The site on the glycine cleavage system transcriptional repressor from Alteromonadales posed a mixed chemical problem. It consisted mostly of β-strands, where valines and a methionine lay among acidic and other polar side chains, so a binder had to cover nonpolar surface while accommodating nearby carboxylates.

Target sequence: MSDLFLVTATGEDKPGTLNRLADITHSHQGKWLSSRVVNLDGQVACIFKVQVPQKNTQALQQALLAVDDLHLSINGCKPAHLSQSESLSLVIDAEDRPGLINDITRLLVGHGVNVNKLECHRMSVPEAGGSVFTAELDLMVPDSENTAGIIAEIEGLQSQMVVNQVH

Starting binder, a nanobody (VHH): DVQLVESGGGLVQPGGSLRLSCAASESLSRINFLAWYRQGPGEQRELVAVILSPGFTRYADSVKGRFTISRDNAKNMVYLLMSNLRPEDTAVYYCNRDEDAPWGQGTQVTVSS

A model of the two together, with the target as the first chain:
Amino acid sequence: MSDLFLVTATGEDKPGTLNRLADITHSHQGKWLSSRVVNLDGQVACIFKVQVPQKNTQALQQALLAVDDLHLSINGCKPAHLSQSESLSLVIDAEDRPGLINDITRLLVGHGVNVNKLECHRMSVPEAGGSVFTAELDLMVPDSENTAGIIAEIEGLQSQMVVNQVH
Amino acid sequence: DVQLVESGGGLVQPGGSLRLSCAASESLSRINFLAWYRQGPGEQRELVAVILSPGFTRYADSVKGRFTISRDNAKNMVYLLMSNLRPEDTAVYYCNRDEDAPWGQGTQVTVSS
């Protein structure tokens, strides 16, 4: 019998950090079923879905939490669910302004949209009138017939905004 | 490290046209901003045009209506179509993804009668 749990870890991005966590997991007969790792400005944030023999669960979790140069936490996995959400990937290009991300995210909340990825970048272009903004979004939309409406509402947040659906 | 190599410069008369090319060593789909800059004799380097996605471009006021930036992700190419060229467009033109990335050698454009 095996157990499933989630591990989150944050801290300084040093060589060997992932290997150390993987070694601890493997030494308890655990494995990573899925993982996400993000690096930004010398910091790492990661989340792992771990499967381990039930007899080893407590020892593995104690060993992971004993890692002292990272902030780790253990969370339960939700059981597999019947999802009617569909994935939607967008790229949003715009002239930058205060509150743009807030308006985009508020719109998405209003539609019950889950954000699996939000990655944004800005570039100063004073010769061309200010700054430009781009955002890559991976979304889970609860009602696929609303996709065109969501895109249109995003495009309506300001003039000259460009929204491209990615496949 | 993406390498961007400029080409297509040359000598042209006022009112003429040129198309500059920028070849990327890696896929352009991972690059959020692609831009052309230029540096004239004794001048600071300045932005000329920027492209984000194929449908989003912005231009410096000095070149609006005369220059067109485009990208072809399938060929890993960025282009600058320059028309109605003027002597003040004389410069070395550079393709880059921002001012902090390493600069290439550029391509010389000279507009002279």

All structures and binding effects described here were computational predictions, with no experimental measurement behind them. Residues were numbered sequentially along each chain, not by an antibody scheme.

In the starting model, the binder's CDR1 lay against the target strand around His121, CDR2 covered target Asp93 and Glu95, and framework residues met the target loop at Glu127. Each design was made from, and compared with, the best one so far, called the parent sequence.

Lysine in place of Ser53, in CDR2, was strongly disfavored by the calculation. The serine had hydrogen-bonded to target Asp93 and Asn164, and its backbone also bonded to Asp93. The variant could not be placed reliably. Lysine might have complemented the acid, but was probably too long for this close polar contact.

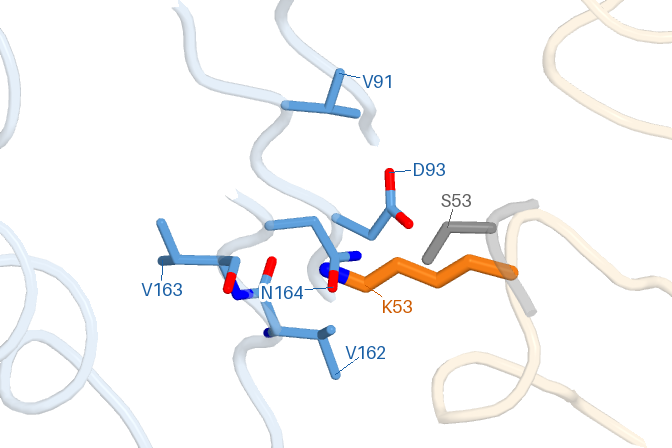
Lysine (orange) in place of Ser53 (gray), overlaid on the parent's pose, with target residues including Asp93 and Asn164 in blue. Dashes in these pictures mark polar contacts in a single prediction; the description keeps to bonds found in a majority of the models.

With aspartate in place of Phe56 in CDR2 and isoleucine in place of Arg97 in CDR3, predicted affinity was much lower. Phe56 had rested on target Asp93, Ala94, Glu95, Val132 and Val162, whereas Arg97 only grazed target Met123. No dependable complex emerged. Putting a carboxylate between two acids was a plausible cause, although the mutations were not separated.

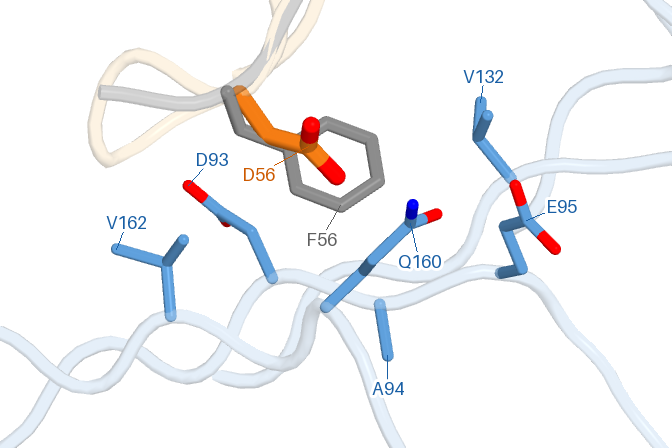
Aspartate in place of Phe56, overlaid on the parent's pose near target Asp93, Glu95 and Val162.

Isoleucine in place of Ser53 also lowered predicted affinity sharply. The binding geometry became uncertain, but a branched hydrocarbon could not supply serine's side-chain hydrogen bonds to target Asp93 and Asn164. Like lysine, it may simply have needed too much room.

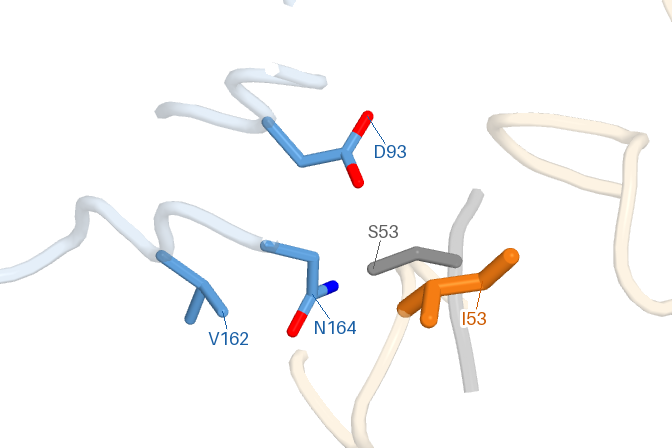
Isoleucine in place of Ser53, beside target Asp93, Val162 and Asn164.

The calculation heavily disfavored tryptophan in place of Phe56. The side chain stayed aromatic, yet the model found no convincing arrangement, suggesting that the larger ring system fitted poorly on the patch around target Ala94 and Val162.

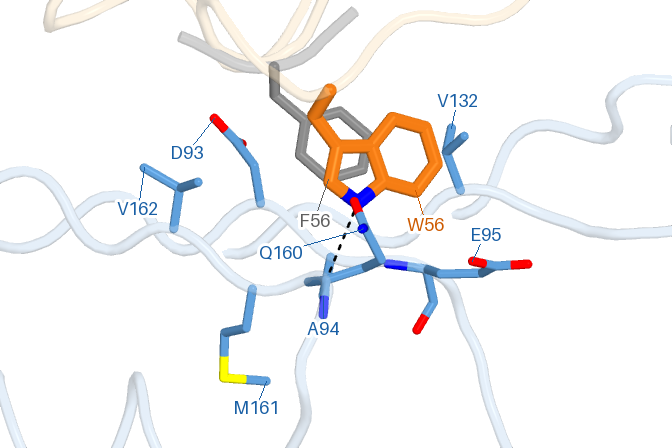
Tryptophan in place of Phe56, with target Asp93, Ala94, Glu95 and Val162.

Glutamate in place of Arg58, in CDR2, gave far lower predicted affinity. Arginine had formed a salt bridge with target Glu95 and a hydrogen bond to target Gln160. Glutamate instead set a negative charge beside Glu95, presumably turning attraction into repulsion. Binder Glu46 also came close to another acid, target Glu127.

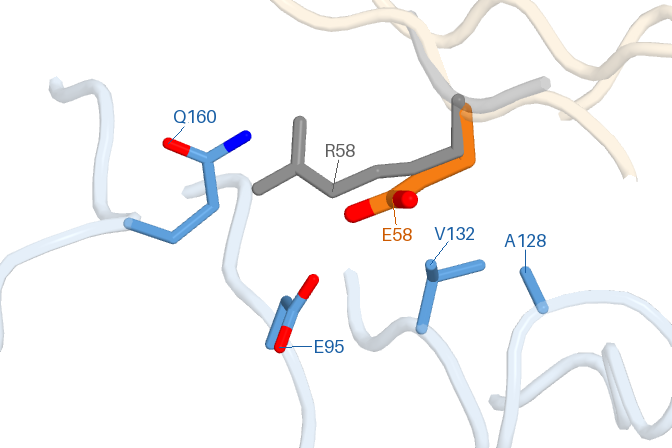
Glutamate in place of Arg58, near target Glu95 and Gln160.

A design with isoleucine in place of Phe56 and asparagine in place of Arg58 was disfavored by the calculation. Isoleucine kept much of the ring's packing, while asparagine touched target Val125 and hydrogen-bonded to the backbone of target Gly130. The salt bridge was gone, as were binder Leu47's contacts with target Glu127. The new contacts apparently did not compensate, though neither mutation could be blamed alone.

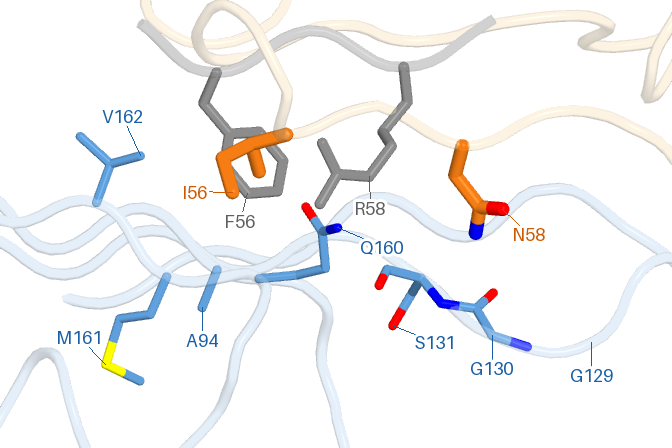
Isoleucine in place of Phe56 and asparagine in place of Arg58, with target Ala94, Gly130 and Val162.

Tyrosine in place of Leu52, in CDR2, made predicted affinity much lower. Leucine had sat against target Asp93 and Val132. The variant had no trustworthy placement, so crowding by the phenol ring remained an inference.

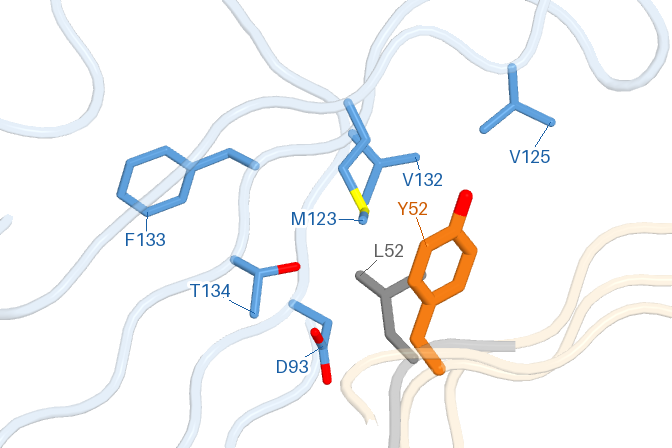
Tyrosine in place of Leu52, near target Asp93, Val132 and Thr134.

Arginine in place of Phe33, in CDR1, was strongly disfavored by the calculation. The phenyl ring had covered target His121, Arg122, Met123, Val132 and Thr134. No clear binding mode survived, perhaps because a charged, flexible side chain made a poor cover for the methionine and valine.

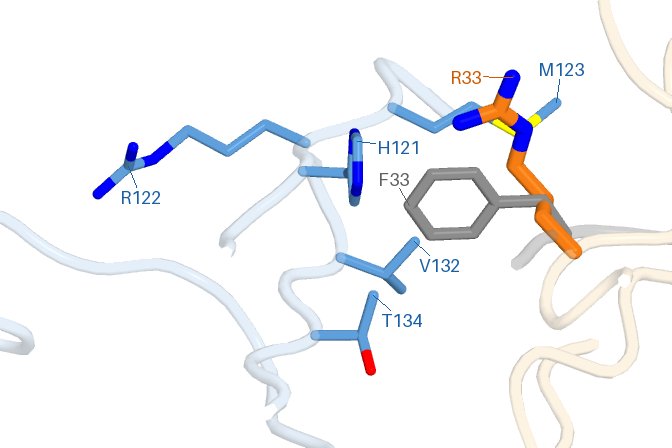
Arginine in place of Phe33, overlaid on the parent's pose against target His121, Met123 and Val132.

Lysine in place of Arg58 gave higher predicted affinity and was carried into the parent sequence. It kept the salt bridge to target Glu95 and the hydrogen bond to target Gln160, without arginine's packing against Glu95. Binder Phe56 gained contact with Gln160. The slimmer cation may have preserved the charge pair while letting its neighbor settle.

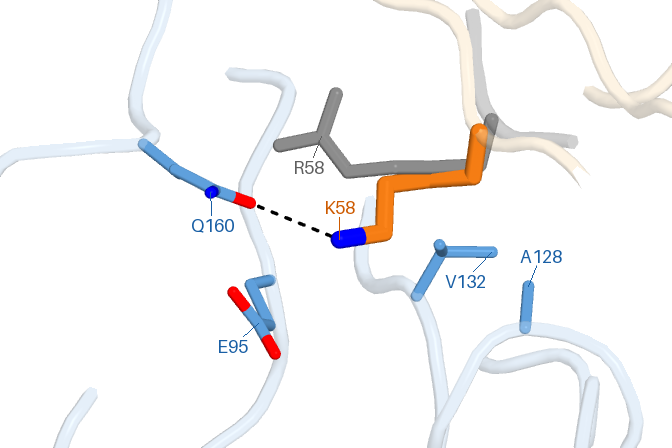
Lysine in place of Arg58, near target Glu95 and Gln160.

Tyrosine in place of Gly55, together with arginine in place of Phe56, lowered predicted affinity greatly. Gly55 had only brushed target Val162, while Phe56 lay on target Asp93, Ala94, Gln160 and Val162. The resulting complex was too uncertain to interpret; losing either glycine's flexibility or the phenyl ring could have been responsible.

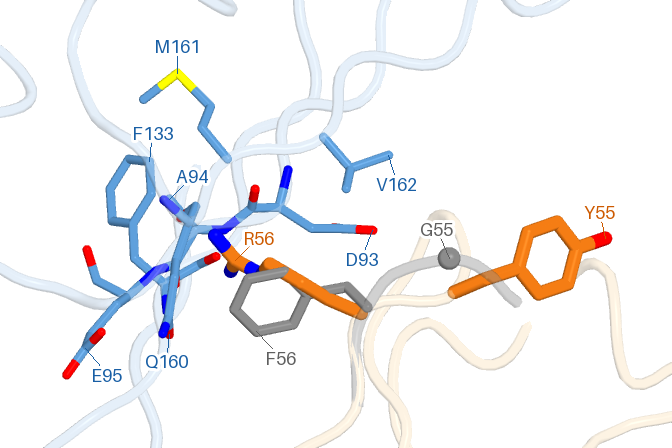
Tyrosine in place of Gly55 and arginine in place of Phe56, overlaid on the parent's pose near target Asp93, Glu95 and Val162.

For methionine in place of Phe56, predicted affinity was far lower. Methionine still reached target Asp93, Ala94 and Gln160 but missed Val162, and binder Lys58 lost its hydrogen bond to Gln160. A flexible chain probably covered this surface less well than a flat ring, though the modest contact changes did not explain so large a drop.

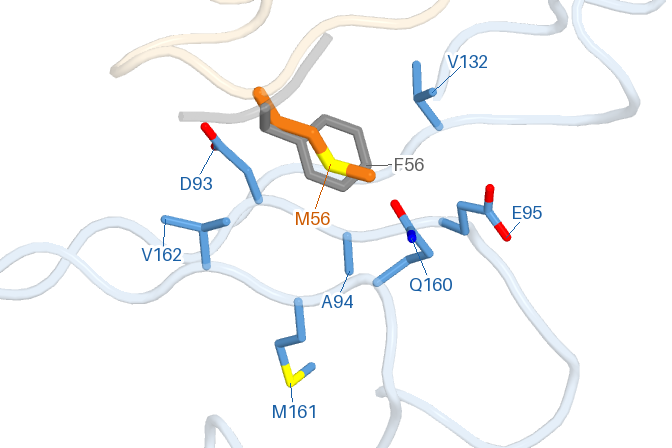
Methionine in place of Phe56, with target Asp93, Ala94, Gln160 and Val162.

The calculation strongly disfavored leucine in place of Phe33. No reliable model replaced the ring's broad contact around target His121, Met123 and Val132. Since leucine was also nonpolar, hydrophobicity alone seemed insufficient here.

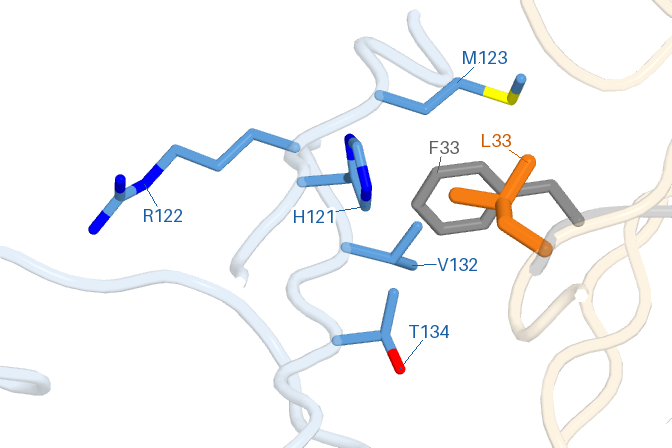
Leucine in place of Phe33, against target His121, Met123 and Val132.

Histidine in place of Tyr59, in CDR2, left predicted affinity about the same and was not kept. Tyrosine had skimmed target Glu127 and Ala128, and histidine skimmed only Ala128, consistent with a peripheral position. Binder Lys58 lost its bond to target Gln160 at no evident cost.

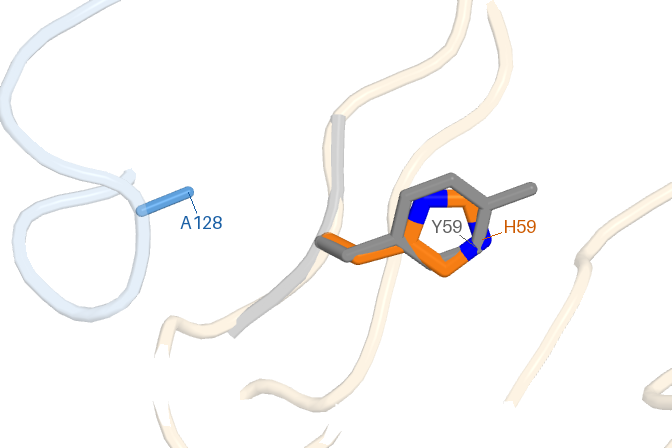
Histidine in place of Tyr59, beside target Ala128.

Valine in place of Phe56 gave lower predicted affinity. It retained contact with target Asp93, Ala94 and Val162 and exchanged Gln160 for Met161. Farther away, binder Asn32 and Leu47 lost packing against target His121 and Glu127, respectively, suggesting that the smaller side chain shifted how the nanobody sat.

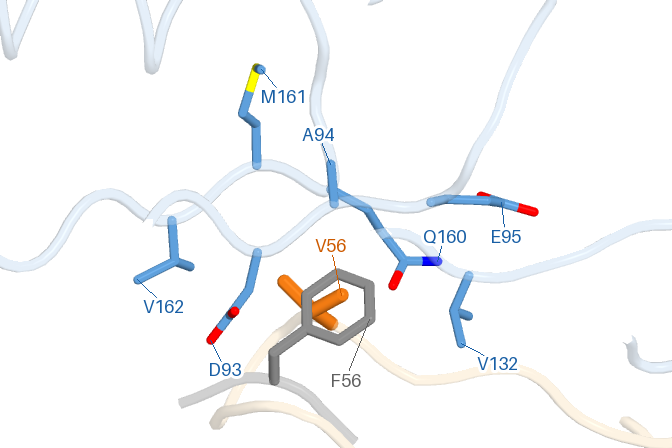
Valine in place of Phe56, with target Asp93, Ala94, Met161 and Val162.

Alanine in place of Pro54, in CDR2, was favored by the calculation and joined Lys58 in the parent sequence. Proline had made no lasting contact. Alanine nestled against target Val91, Asp93 and Asn164, with backbone hydrogen bonds to the latter two, and the backbones of binder Gly55 and Phe56 also bonded to Asp93. Replacing proline freed a backbone NH and probably let the loop close around that carboxylate.

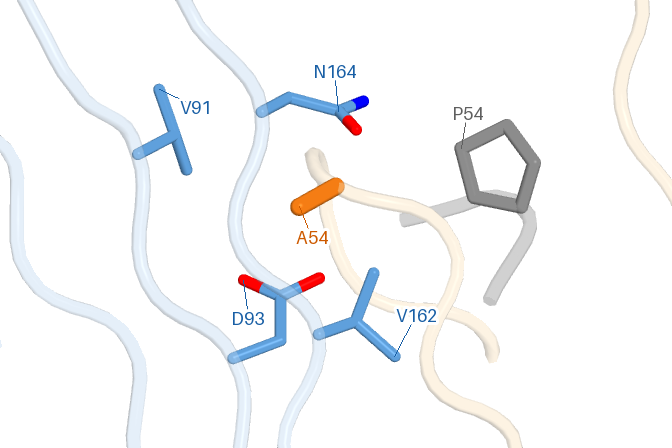
Alanine in place of Pro54, with the old binder overlaid on the new pose near target Val91, Asp93 and Asn164.

With phenylalanine in place of Ala54 and tyrosine in place of Phe56, predicted affinity was much lower. Phe54 reached target Val166 but gave up packing on Asp93 and the backbone bond to Asn164. Tyr56 gained hydrogen bonds to target Glu95, yet the backbones at binder positions 55 and 56 both released Asp93. Disturbing that network may have outweighed the gains; each mutation's share was unresolved.

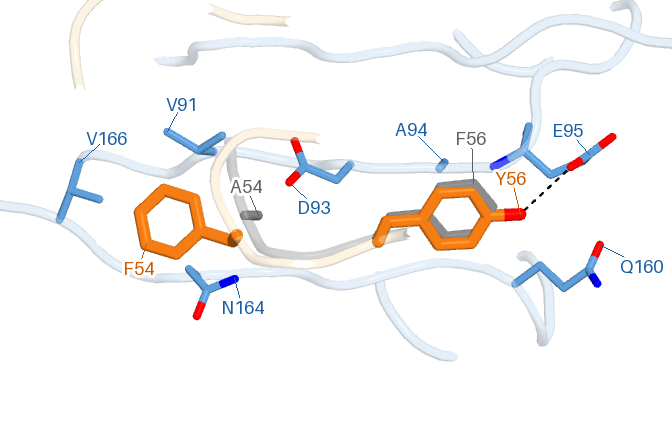
Phenylalanine in place of Ala54 and tyrosine in place of Phe56, with target Asp93, Glu95 and Val166.

Asparagine in place of Ala54 was heavily disfavored by the calculation. Alanine's close fit against target Val91, Asp93 and Asn164 gave way to an ill-defined complex. The larger, polar amide may have been hard to accommodate there.

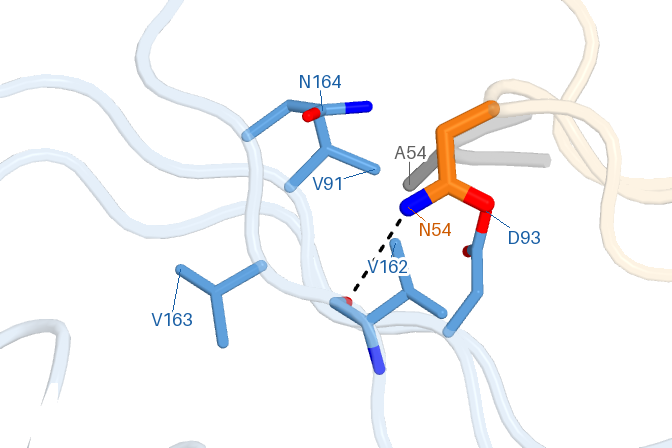
Asparagine in place of Ala54, near target Val91, Asp93 and Asn164.

Alanines in place of both Leu52 and Ser53 gave higher predicted affinity, and both were kept. Ala52 still touched target Asp93 but no longer Val132, and Ala53 preserved the backbone bond to Asp93. In this parent sequence, the serine's side chain had already stopped making its original hydrogen bonds. Binder Lys58 gained a bond to the backbone of target Gly129. Less bulk may have eased the loop's fit, but neither mutation was tested alone.

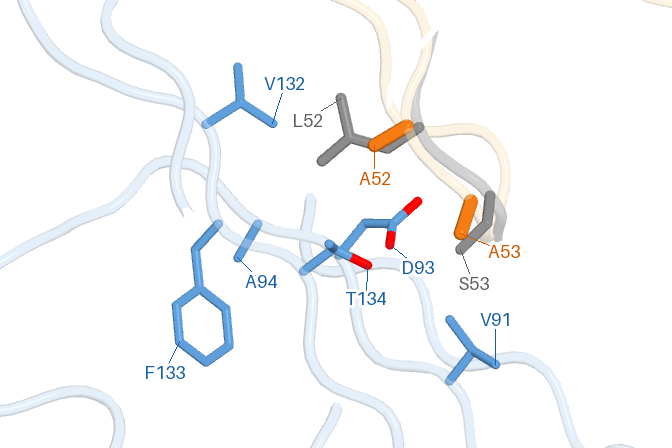
Alanines in place of Leu52 and Ser53, with target Val91, Asp93 and Val132.

The best design overall carried Ala52, Ala53, Ala54 and Lys58, and its predicted affinity was far higher than that of the starting nanobody. Its interface was modelled with confidence.

Final sequence: DVQLVESGGGLVQPGGSLRLSCAASESLSRINFLAWYRQGPGEQRELVAVIAAAGFTKYADSVKGRFTISRDNAKNMVYLLMSNLRPEDTAVYYCNRDEDAPWGQGTQVTVSS

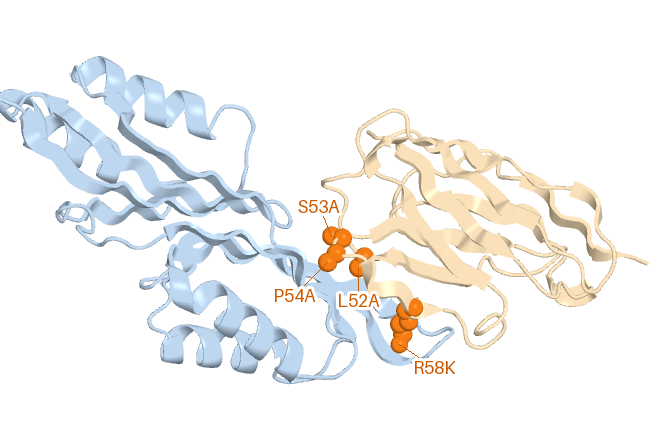
The whole final complex, with the target pale blue, the binder pale orange and side chains that differ from the start as orange spheres.

Taken together, the predictions favored a compact CDR2 that offered target Asp93 backbone hydrogen bonds from binder positions 53 to 56, with small side chains at 52 to 54. They favored phenylalanine at binder position 33, over target Met123 and Val132, and at 56, over target Ala94 and Val162. Position 58 did best with a positive charge, preferably lysine, paired with target Glu95. Binder Asn32 at target His121 and framework contacts with target Glu127 completed the interface, though they were never varied. The changes to avoid, by these predictions, were added bulk at 52 to 54, proline at 54, an acid facing Glu95, and replacement of either phenylalanine, even by the other nonpolar side chains tried.